# Shaping a minibinder for the bacteriophage CI repressor

The target is the bacteriophage CI repressor helix-turn-helix domain, from Enterobacterales.

Target sequence: MEFNQGAKAAIERMVEAYGVKTKLALCEALGVTASALSNRQVRDSFPAEYVLKCALDTGASLRWLTYGQGEMFEQNVITAPSALSVPSKKLLGRQLHDGDTLLLDKEFLPENIKDPIVITDGNTHYIGTQTYNEIYDGTWLINIDGNISIREIVRIPGNKVNISDLKHSFDCALNELNAIAKILMKCTLE

Starting binder: HIRLRLPPEFYDALDPPGQQLLQALVERFNSSDDDDEKQRILRLMSEILPVEAVEEIRRQIRAARQ

The two are predicted to dock like this:
Amino acid sequence: MEFNQGAKAAIERMVEAYGVKTKLALCEALGVTASALSNRQVRDSFPAEYVLKCALDTGASLRWLTYGQGEMFEQNVITAPSALSVPSKKLLGRQLHDGDTLLLDKEFLPENIKDPIVITDGNTHYIGTQTYNEIYDGTWLINIDGNISIREIVRIPGNKVNISDLKHSFDCALNELNAIAKILMKCTLE
Amino acid sequence: HIRLRLPPEFYDALDPPGQQLLQALVERFNSSDDDDEKQRILRLMSEILPVEAVEEIRRQIRAARQ
């Protein structure tokens, strides 16, 4: 089977990707005139901007549209180039245990996260940052006398904090608190 | 607004259709006001650029947002 990388082959693949039957229908999908499309084909000028629009509109692969290579819809063709290697820990028995390093797409992480870490506690996964400027209200991974836990922290008057979970709360001085990471995201399996 | 300008070596590794696609991707990124569209454009770049190149582009974009 002959492989063609010219404008005609790209146009034929775009017709297929939009699920239409004619070049006129392709022109309507692209928002271009039939003469504009015909001029590209006559000149054998690769229509990069049309191919890009088609990929954005339909989800078709740029590689397939351009070269006829691979599958038309290959959602997993390329490993995520923005993948970030993130350390993982398991919280078990009030202690942290090493887990597998995870590859996470940075797109799904909070923006500007520094020193990310994943904490797994049973069926719940937390994403946090190990770098923070100050302790403030929110969810934190903390160490209290060698016992590590995820707790809610609220700043209160007198340089003190309230530390709580669903069942218990108590106060302590801010300078006695050992915060390991600020929790930014929570994902719970049901 | 963040504007991408890629060094020539990004284009030099590509064949003529790939070079034209990369330029179209850069132009579309630069003209877009839609962050979701910009992210889709970056994912599409990964189909024609090496992983480390796209990761460097993403790093620069994040730095410029600071």
């Amino acid at each position: 089977m002959e492989f063609n990388q010219g404008a005609k082959a790209a146009i034929e693949r775009m017709v297929e990707a939009y699920g239409v039957k004619t070049k006129l229908a392709l022109c309507e999908a692209l928002g271009v005139t039939a003469s504009a499309l015909s001029n590209r084909q006559v000149r054998d000028s690769f229509p990069a901007e049309y191919v890009l629009k088609c990929a954005l509109d339909t989800g078709a692969s740029l590689r397939w549209l351009t070269y006829g290579q691979g599958e038309m819809f290959e959602q997993n063709v390329i490993t995520a180039p923005s993948a970030l290697s993130v350390p993982s820990k398991k919280l078990l028995g009030r202690q942290l245990h090493d887990g597998d390093t995870l590859l996470l797409d940075k797109e799904f992480l909070p923006e500007n996260i520094k020193d990310p870490i994943v904490i797994t506690d049973g069926n719940t996964h937390y994403i946090g940052t190990q770098t923070y400027n100050e302790i403030y209200d929110g969810t934190w991974l903390i160490n209290i006398d060698g016992n590590i836990s995820i707790r809610e922290i609220v700043r209160i008057p007198g340089n003190k904090v309230n530390i709580s979970d669903l069942k218990h709360s108590f106060d302590c001085a801010l300078n006695e608190l050992n915060a390991i990471a600020k929790i930014l995201m929570k994902c719970t399996l049901e | 607004h963040i504007r991408l300008r890629l060094p020539p070596e990004f284009y030099d590794a590509l064949d003529p259709p790939g070079q034209q696609l990369l330029q179209a991707l850069v132009e579309r990124f630069n003209s877009s006001d839609d962050d979701d569209e910009k992210q889709r454009i970056l994912r599409l770049m990964s189909e024609i650029l090496p992983v480390e190149a796209v990761e460097e582009i993403r790093r620069q974009i994040r730095a410029a947002r600071q």

Every structure and effect on binding here is a computed, presumably reasonable guess, not a measurement.

## The binder's central helices and tail

Q: What does Gln20Arg/Leu21Phe/Leu44Tyr/Arg58Asp do to the starting binder?

A: It scores far below the start, which remains the template, the best design so far and the basis of each new step. Binder Leu21 originally rests against target Phe46, Ala48, Val51 and Thr66, and binder Leu44 against target Ala55, Leu56 and Leu62. The variant has no reliable placement, perhaps because aromatic rings crowd these patches.

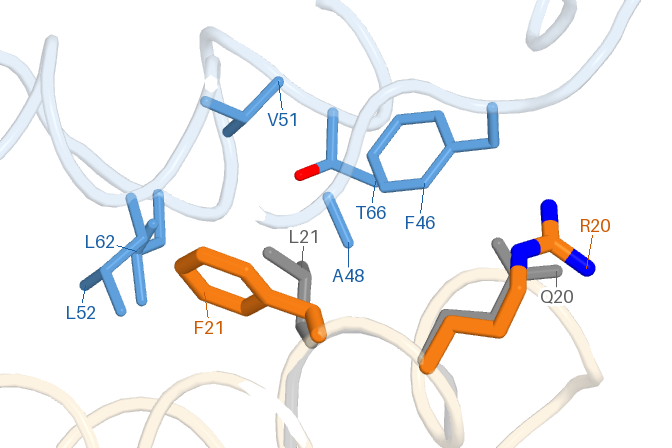
Leu21Phe/Gln20Arg overlaid on the earlier pose near target Phe46 and Thr66, with old side chains gray, new ones orange and target residues blue. The close-ups each come from a single predicted structure, whose polar contacts are dashed; the text goes by what most predictions agree on, which may be fewer bonds.

Q: How does Val51Glu/Glu55His/Arg62Gln/Gln66Asn fare?

A: It is predicted to be harmless, but brings no gain and is not kept. The binder shifts, yet none of these positions holds a steady contact before or after.

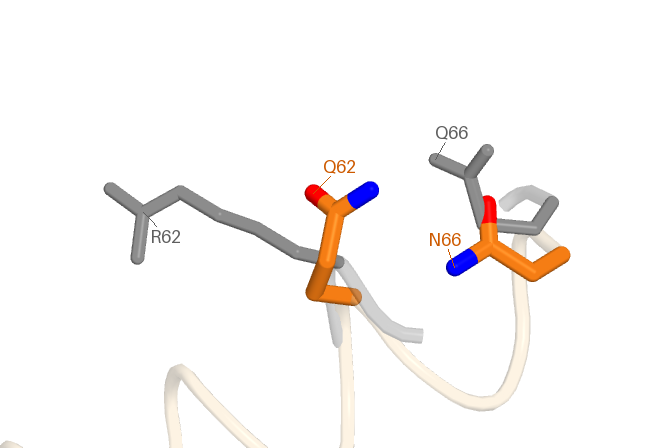
Arg62Gln/Gln66Asn, with no target residue close enough to draw.

Q: What about Leu21Asp/Val51Ala/Arg65Met?

A: This step scores far below the template and cannot be placed with confidence. Of the replaced residues only Leu21 steadily touches the target, so a charge in its nonpolar patch is the likely cause.

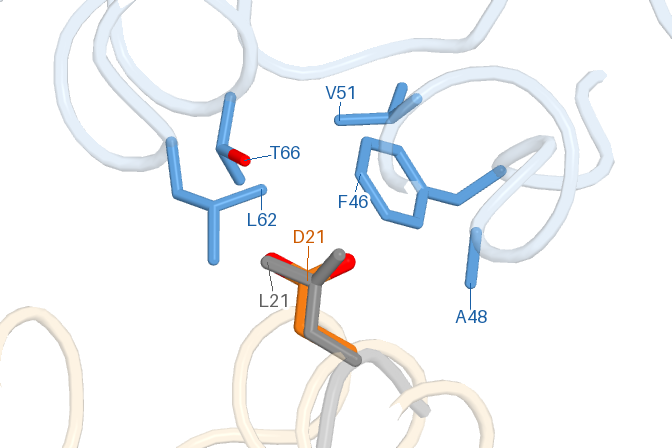
Leu21Asp overlaid on the earlier pose beside target Phe46, Ala48 and Val51.

Q: How does Gln20Arg/Glu37Asp/Leu44His/Glu55Lys compare?

A: It is predicted to be harmful. Binder Arg20 gains a hydrogen bond to target Ser45, but binder His44 keeps only target Leu62, losing Ala55 and Leu56. The lost nonpolar packing may outweigh the new bond.

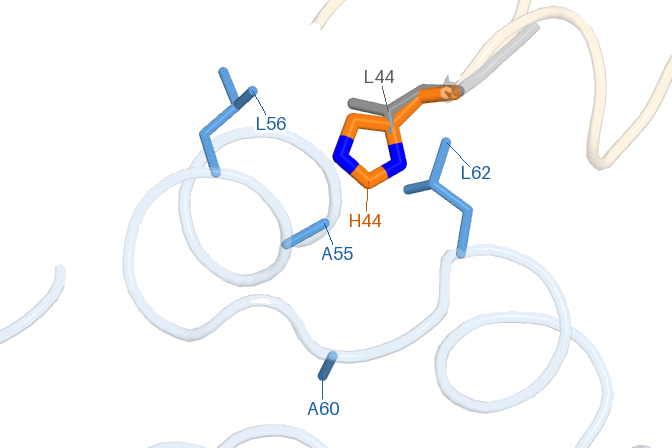
Leu44His beside target Ala55, Leu56 and Leu62.

Q: What comes of Leu21Val/Ser46Met/Glu47Ile?

A: The variant scores far below the template, and its position is uncertain. In the template, binder Glu47 hydrogen-bonds to target Ser61 and the backbone of target Leu62 and Arg63. A carboxylate suits such a helix start, and isoleucine cannot imitate it, though this step does not isolate that replacement.

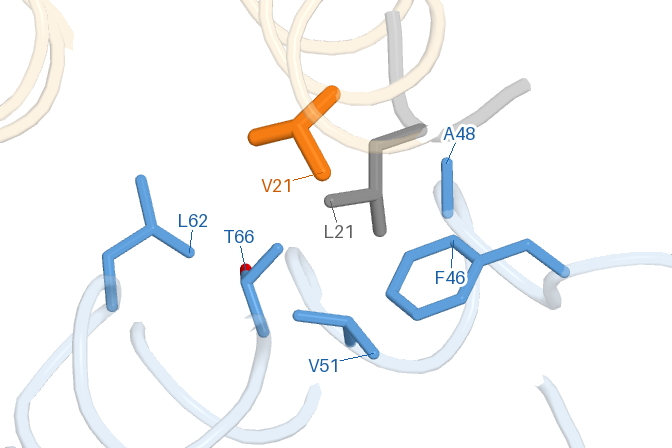
Leu21Val among target Phe46, Leu62 and Thr66.

Q: And Leu21Phe/Ala24Asn/Gln39Lys/Glu47Gln?

A: The combination is predicted to be very harmful, leaving no dependable pose. It enlarges binder Leu21, puts a polar group against target Ala48 and removes the charge of binder Glu47. Any of these could contribute.

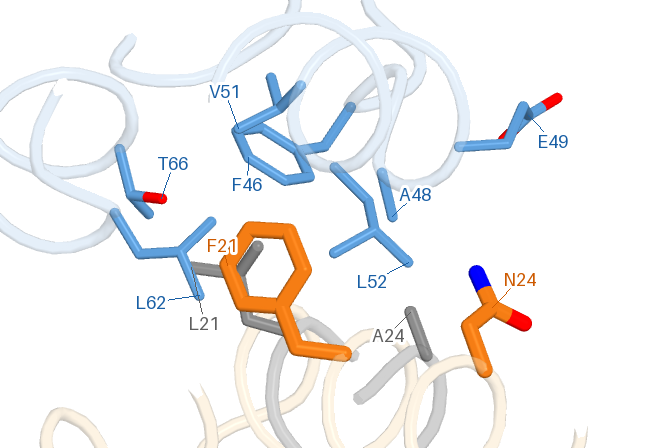
Leu21Phe/Ala24Asn near target Phe46, Ala48 and Glu49.

Q: Where does Gln20Phe/Glu47Trp/Arg58His land?

A: It scores far below the template. Binder Phe20 moves from target Phe46 to the target's N-terminus, while binder Trp47 trades the glutamate's hydrogen bonds for contact with target Asn76. Binder Gly18 also loses its backbone bond to target Tyr67. The new packing seems a poor substitute for these polar anchors.

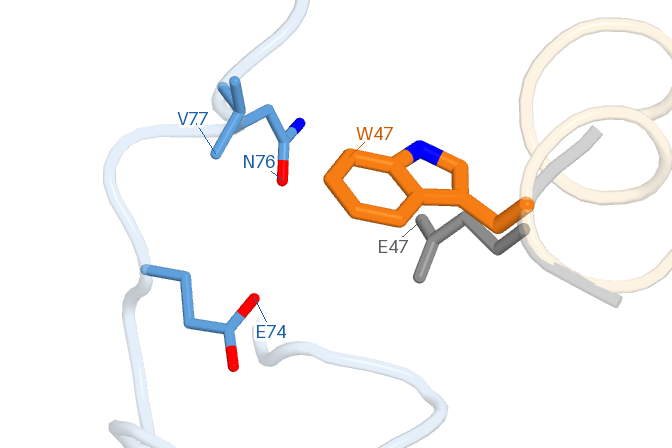
Glu47Trp near target Glu74, Asn76 and Val77.

Q: What is the effect of Leu21Arg/Leu25Tyr/Glu55Lys?

A: It is predicted to be very harmful, and no convincing arrangement emerges. Arginine brings charge toward target Phe46, and tyrosine adds bulk where binder Leu25 meets target Leu52. Both plausibly disturb the nonpolar fit.

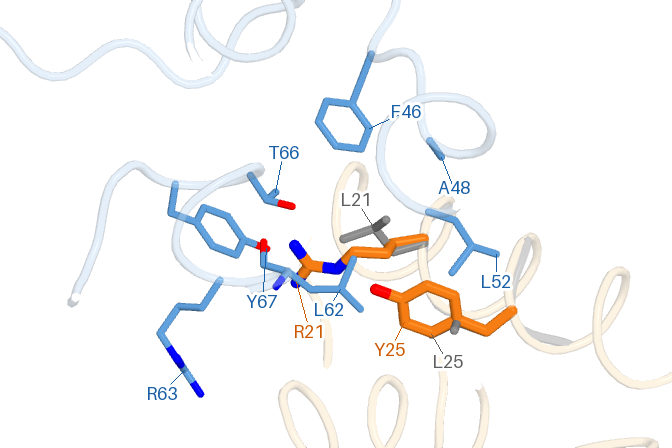
Leu21Arg/Leu25Tyr overlaid on the earlier pose near target Phe46, Leu52 and Leu62.

## Along the binder's second and third helices

Q: What happens with Gln39His/Arg43His/Arg58Gln?

A: It scores about level with the template, which stays. Although the pose moves, neither the old nor the new side chains engage the target consistently.

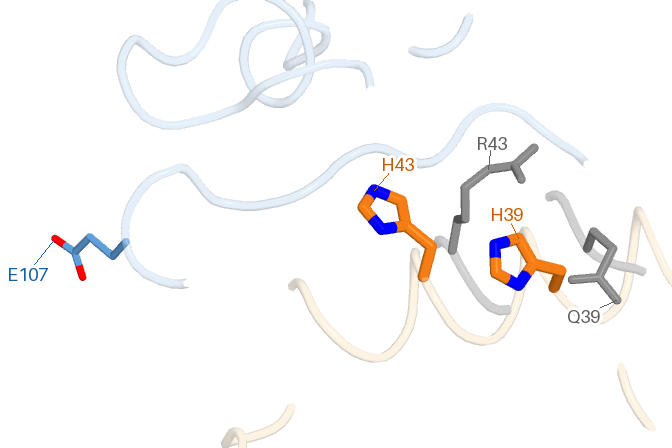
Arg43His/Gln39His with target Glu107.

Q: How does Asp15Glu/Arg28Met/Arg43Ala/Leu44Ala turn out?

A: This step scores far below the template, with no trustworthy placement. Binder Asp15 normally hydrogen-bonds to target Tyr67, and binder Arg28 lies against target Leu52 and Leu56. Altering both while trimming binder Leu44 may remove too much support.

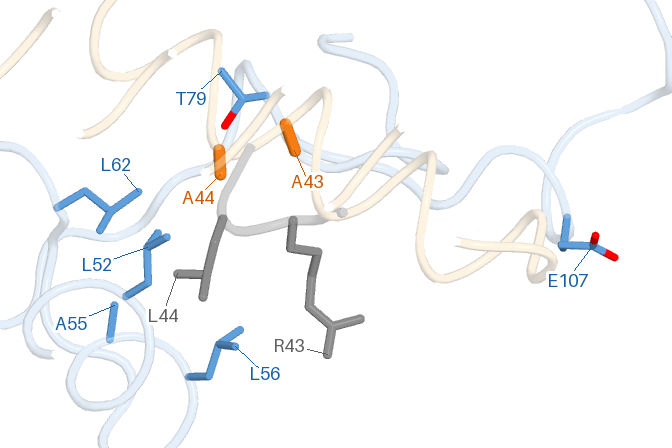
Leu44Ala/Arg43Ala near target Ala55, Leu56 and Leu62.

Q: What follows from Pro16Gly/Pro17Val/Leu21Val/Glu37Leu?

A: It scores above the template and takes its place, carrying all four replacements forward. Binder Leu37 settles against target Leu56, which glutamate only grazed, plausibly a better nonpolar match. Binder Val17 keeps the contact with target Phe46, and binder Val21 meets target Phe46, Leu62 and Thr66. Since valine is tolerated here, suspicion for the earlier Leu21Val/Ser46Met/Glu47Ile result falls more on losing Glu47.

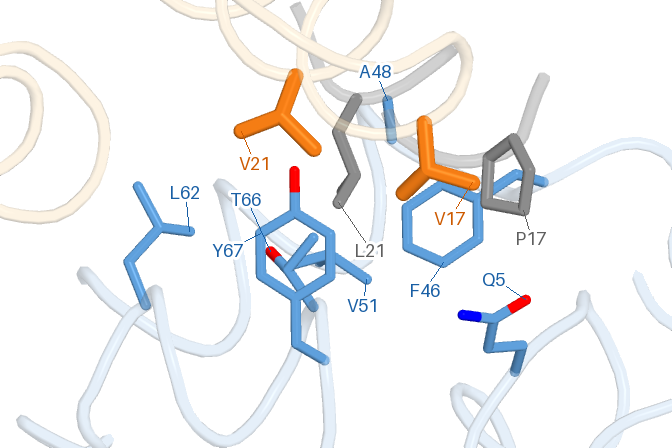
Leu21Val/Pro17Val near target Phe46, Leu62 and Thr66.

## The binder's fourth helix and central face

Q: What does Ala13Gln/Ala24Val/Glu55Gln do?

A: It is predicted to be helpful and becomes the template. Where alanine touched only target Ala48, binder Val24 also reaches target Glu49 and Leu52, apparently filling spare room. In the shifted pose, binder Gln55 meets target Ile180, binder Arg58 forms a salt bridge with target Asp115, and binder Arg62 hydrogen-bonds to target Tyr132. Binder Gln13 makes no lasting contact, and no single replacement can take the credit.

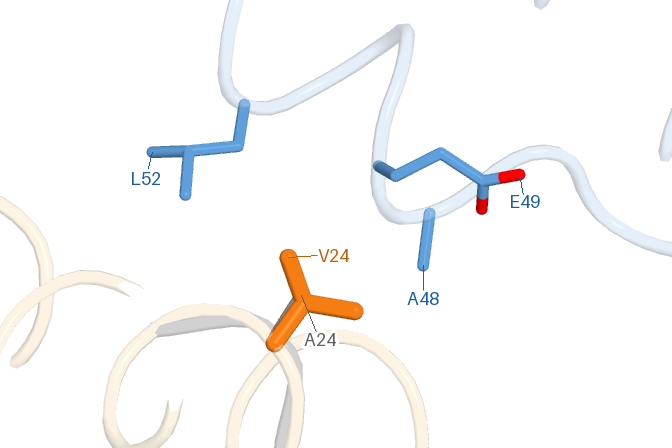
Ala24Val beside target Ala48, Glu49 and Leu52.

Q: How does Leu25Gly/Val51Leu/Arg62Asp fare?

A: It scores below the template. Glycine gives up binder Leu25's packing against target Leu52 and Leu62, and may loosen its helix. Binder Asp62 loses the arginine's bonds to target Tyr132 and Ala179, and the salt bridge to target Asp115 disappears. New contacts from binder Val21 and Ile48 apparently fail to compensate.

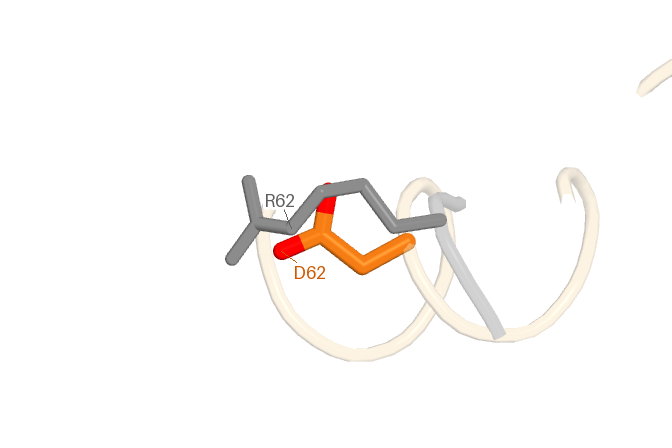
Arg62Asp, with no target residue near enough to show.

Q: What about Arg28Lys/Gln39Met/Leu44Ile/Ile48Tyr?

A: These replacements are predicted to be very harmful together. Binder Lys28 and Ile44 keep their predecessors' partners, but Met39 loses the hydrogen bond that Gln39 now makes to target Thr131. Binder Tyr48 presses against target Leu62 and Tyr67, while binder Glu47 loses its bonds to target Ser61 and Leu62. The added ring may displace that anchor.

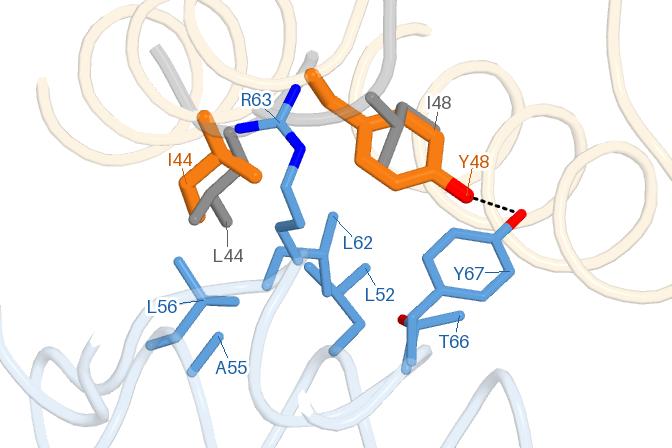
Leu44Ile/Ile48Tyr near target Leu56, Leu62 and Tyr67.

Q: How does Val21Glu/Glu47Met/Arg58His compare?

A: It scores far below the template and lacks a credible pose. Glutamate puts charge where valine met target Phe46 and Leu62, methionine cannot reproduce the bonds around target Ser61, and histidine is a poorer partner for target Asp115. Each could share the blame.

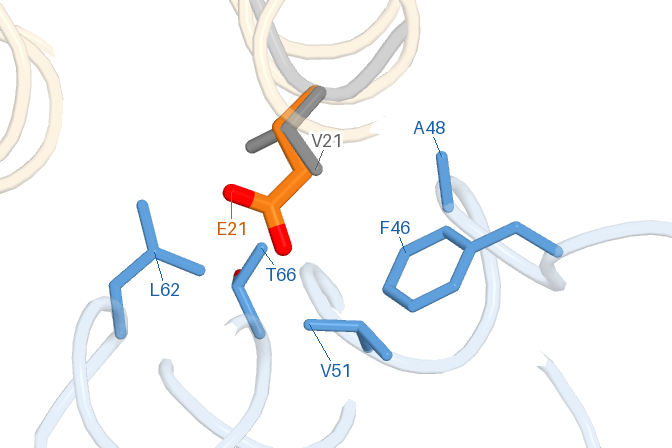
Val21Glu overlaid on the earlier pose near target Phe46 and Leu62.

## The whole interface

The best design carries Ala13Gln/Pro16Gly/Pro17Val/Leu21Val/Ala24Val/Glu37Leu/Glu55Gln. It scores far above the start, with a confidently predicted interface.

Final binder: HIRLRLPPEFYDQLDGVGQQVLQVLVERFNSSDDDDLKQRILRLMSEILPVEAVQEIRRQIRAARQ

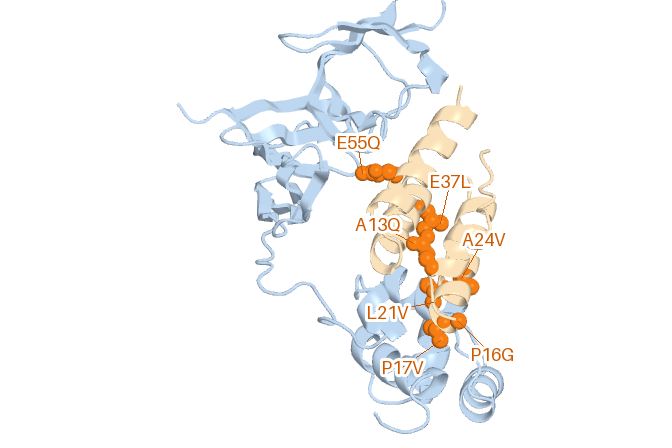
The final complex, with the target pale blue, the binder pale orange and side chains that differ from the start as orange spheres.

The predictions favor modest aliphatic side chains at binder Val17, Val21, Val24, Leu25, Leu37 and Leu44, covering target Phe46, Ala48, Leu52, Leu56 and Leu62.

Around that patch they favor polar anchors: binder Glu47 at target Ser61 and the adjoining backbone, binder Asp15 and the Gly18 backbone at target Tyr67, and binder Gln39 at target Thr131. Binder Arg58 and Arg62 extend the interface to target Asp115 and Tyr132.

They disfavor charge or aromatic bulk at binder position 21, replacing Leu25, Leu44 or Glu47, and possibly a large ring at position 48. Because every step combines replacements, these preferences remain inferences.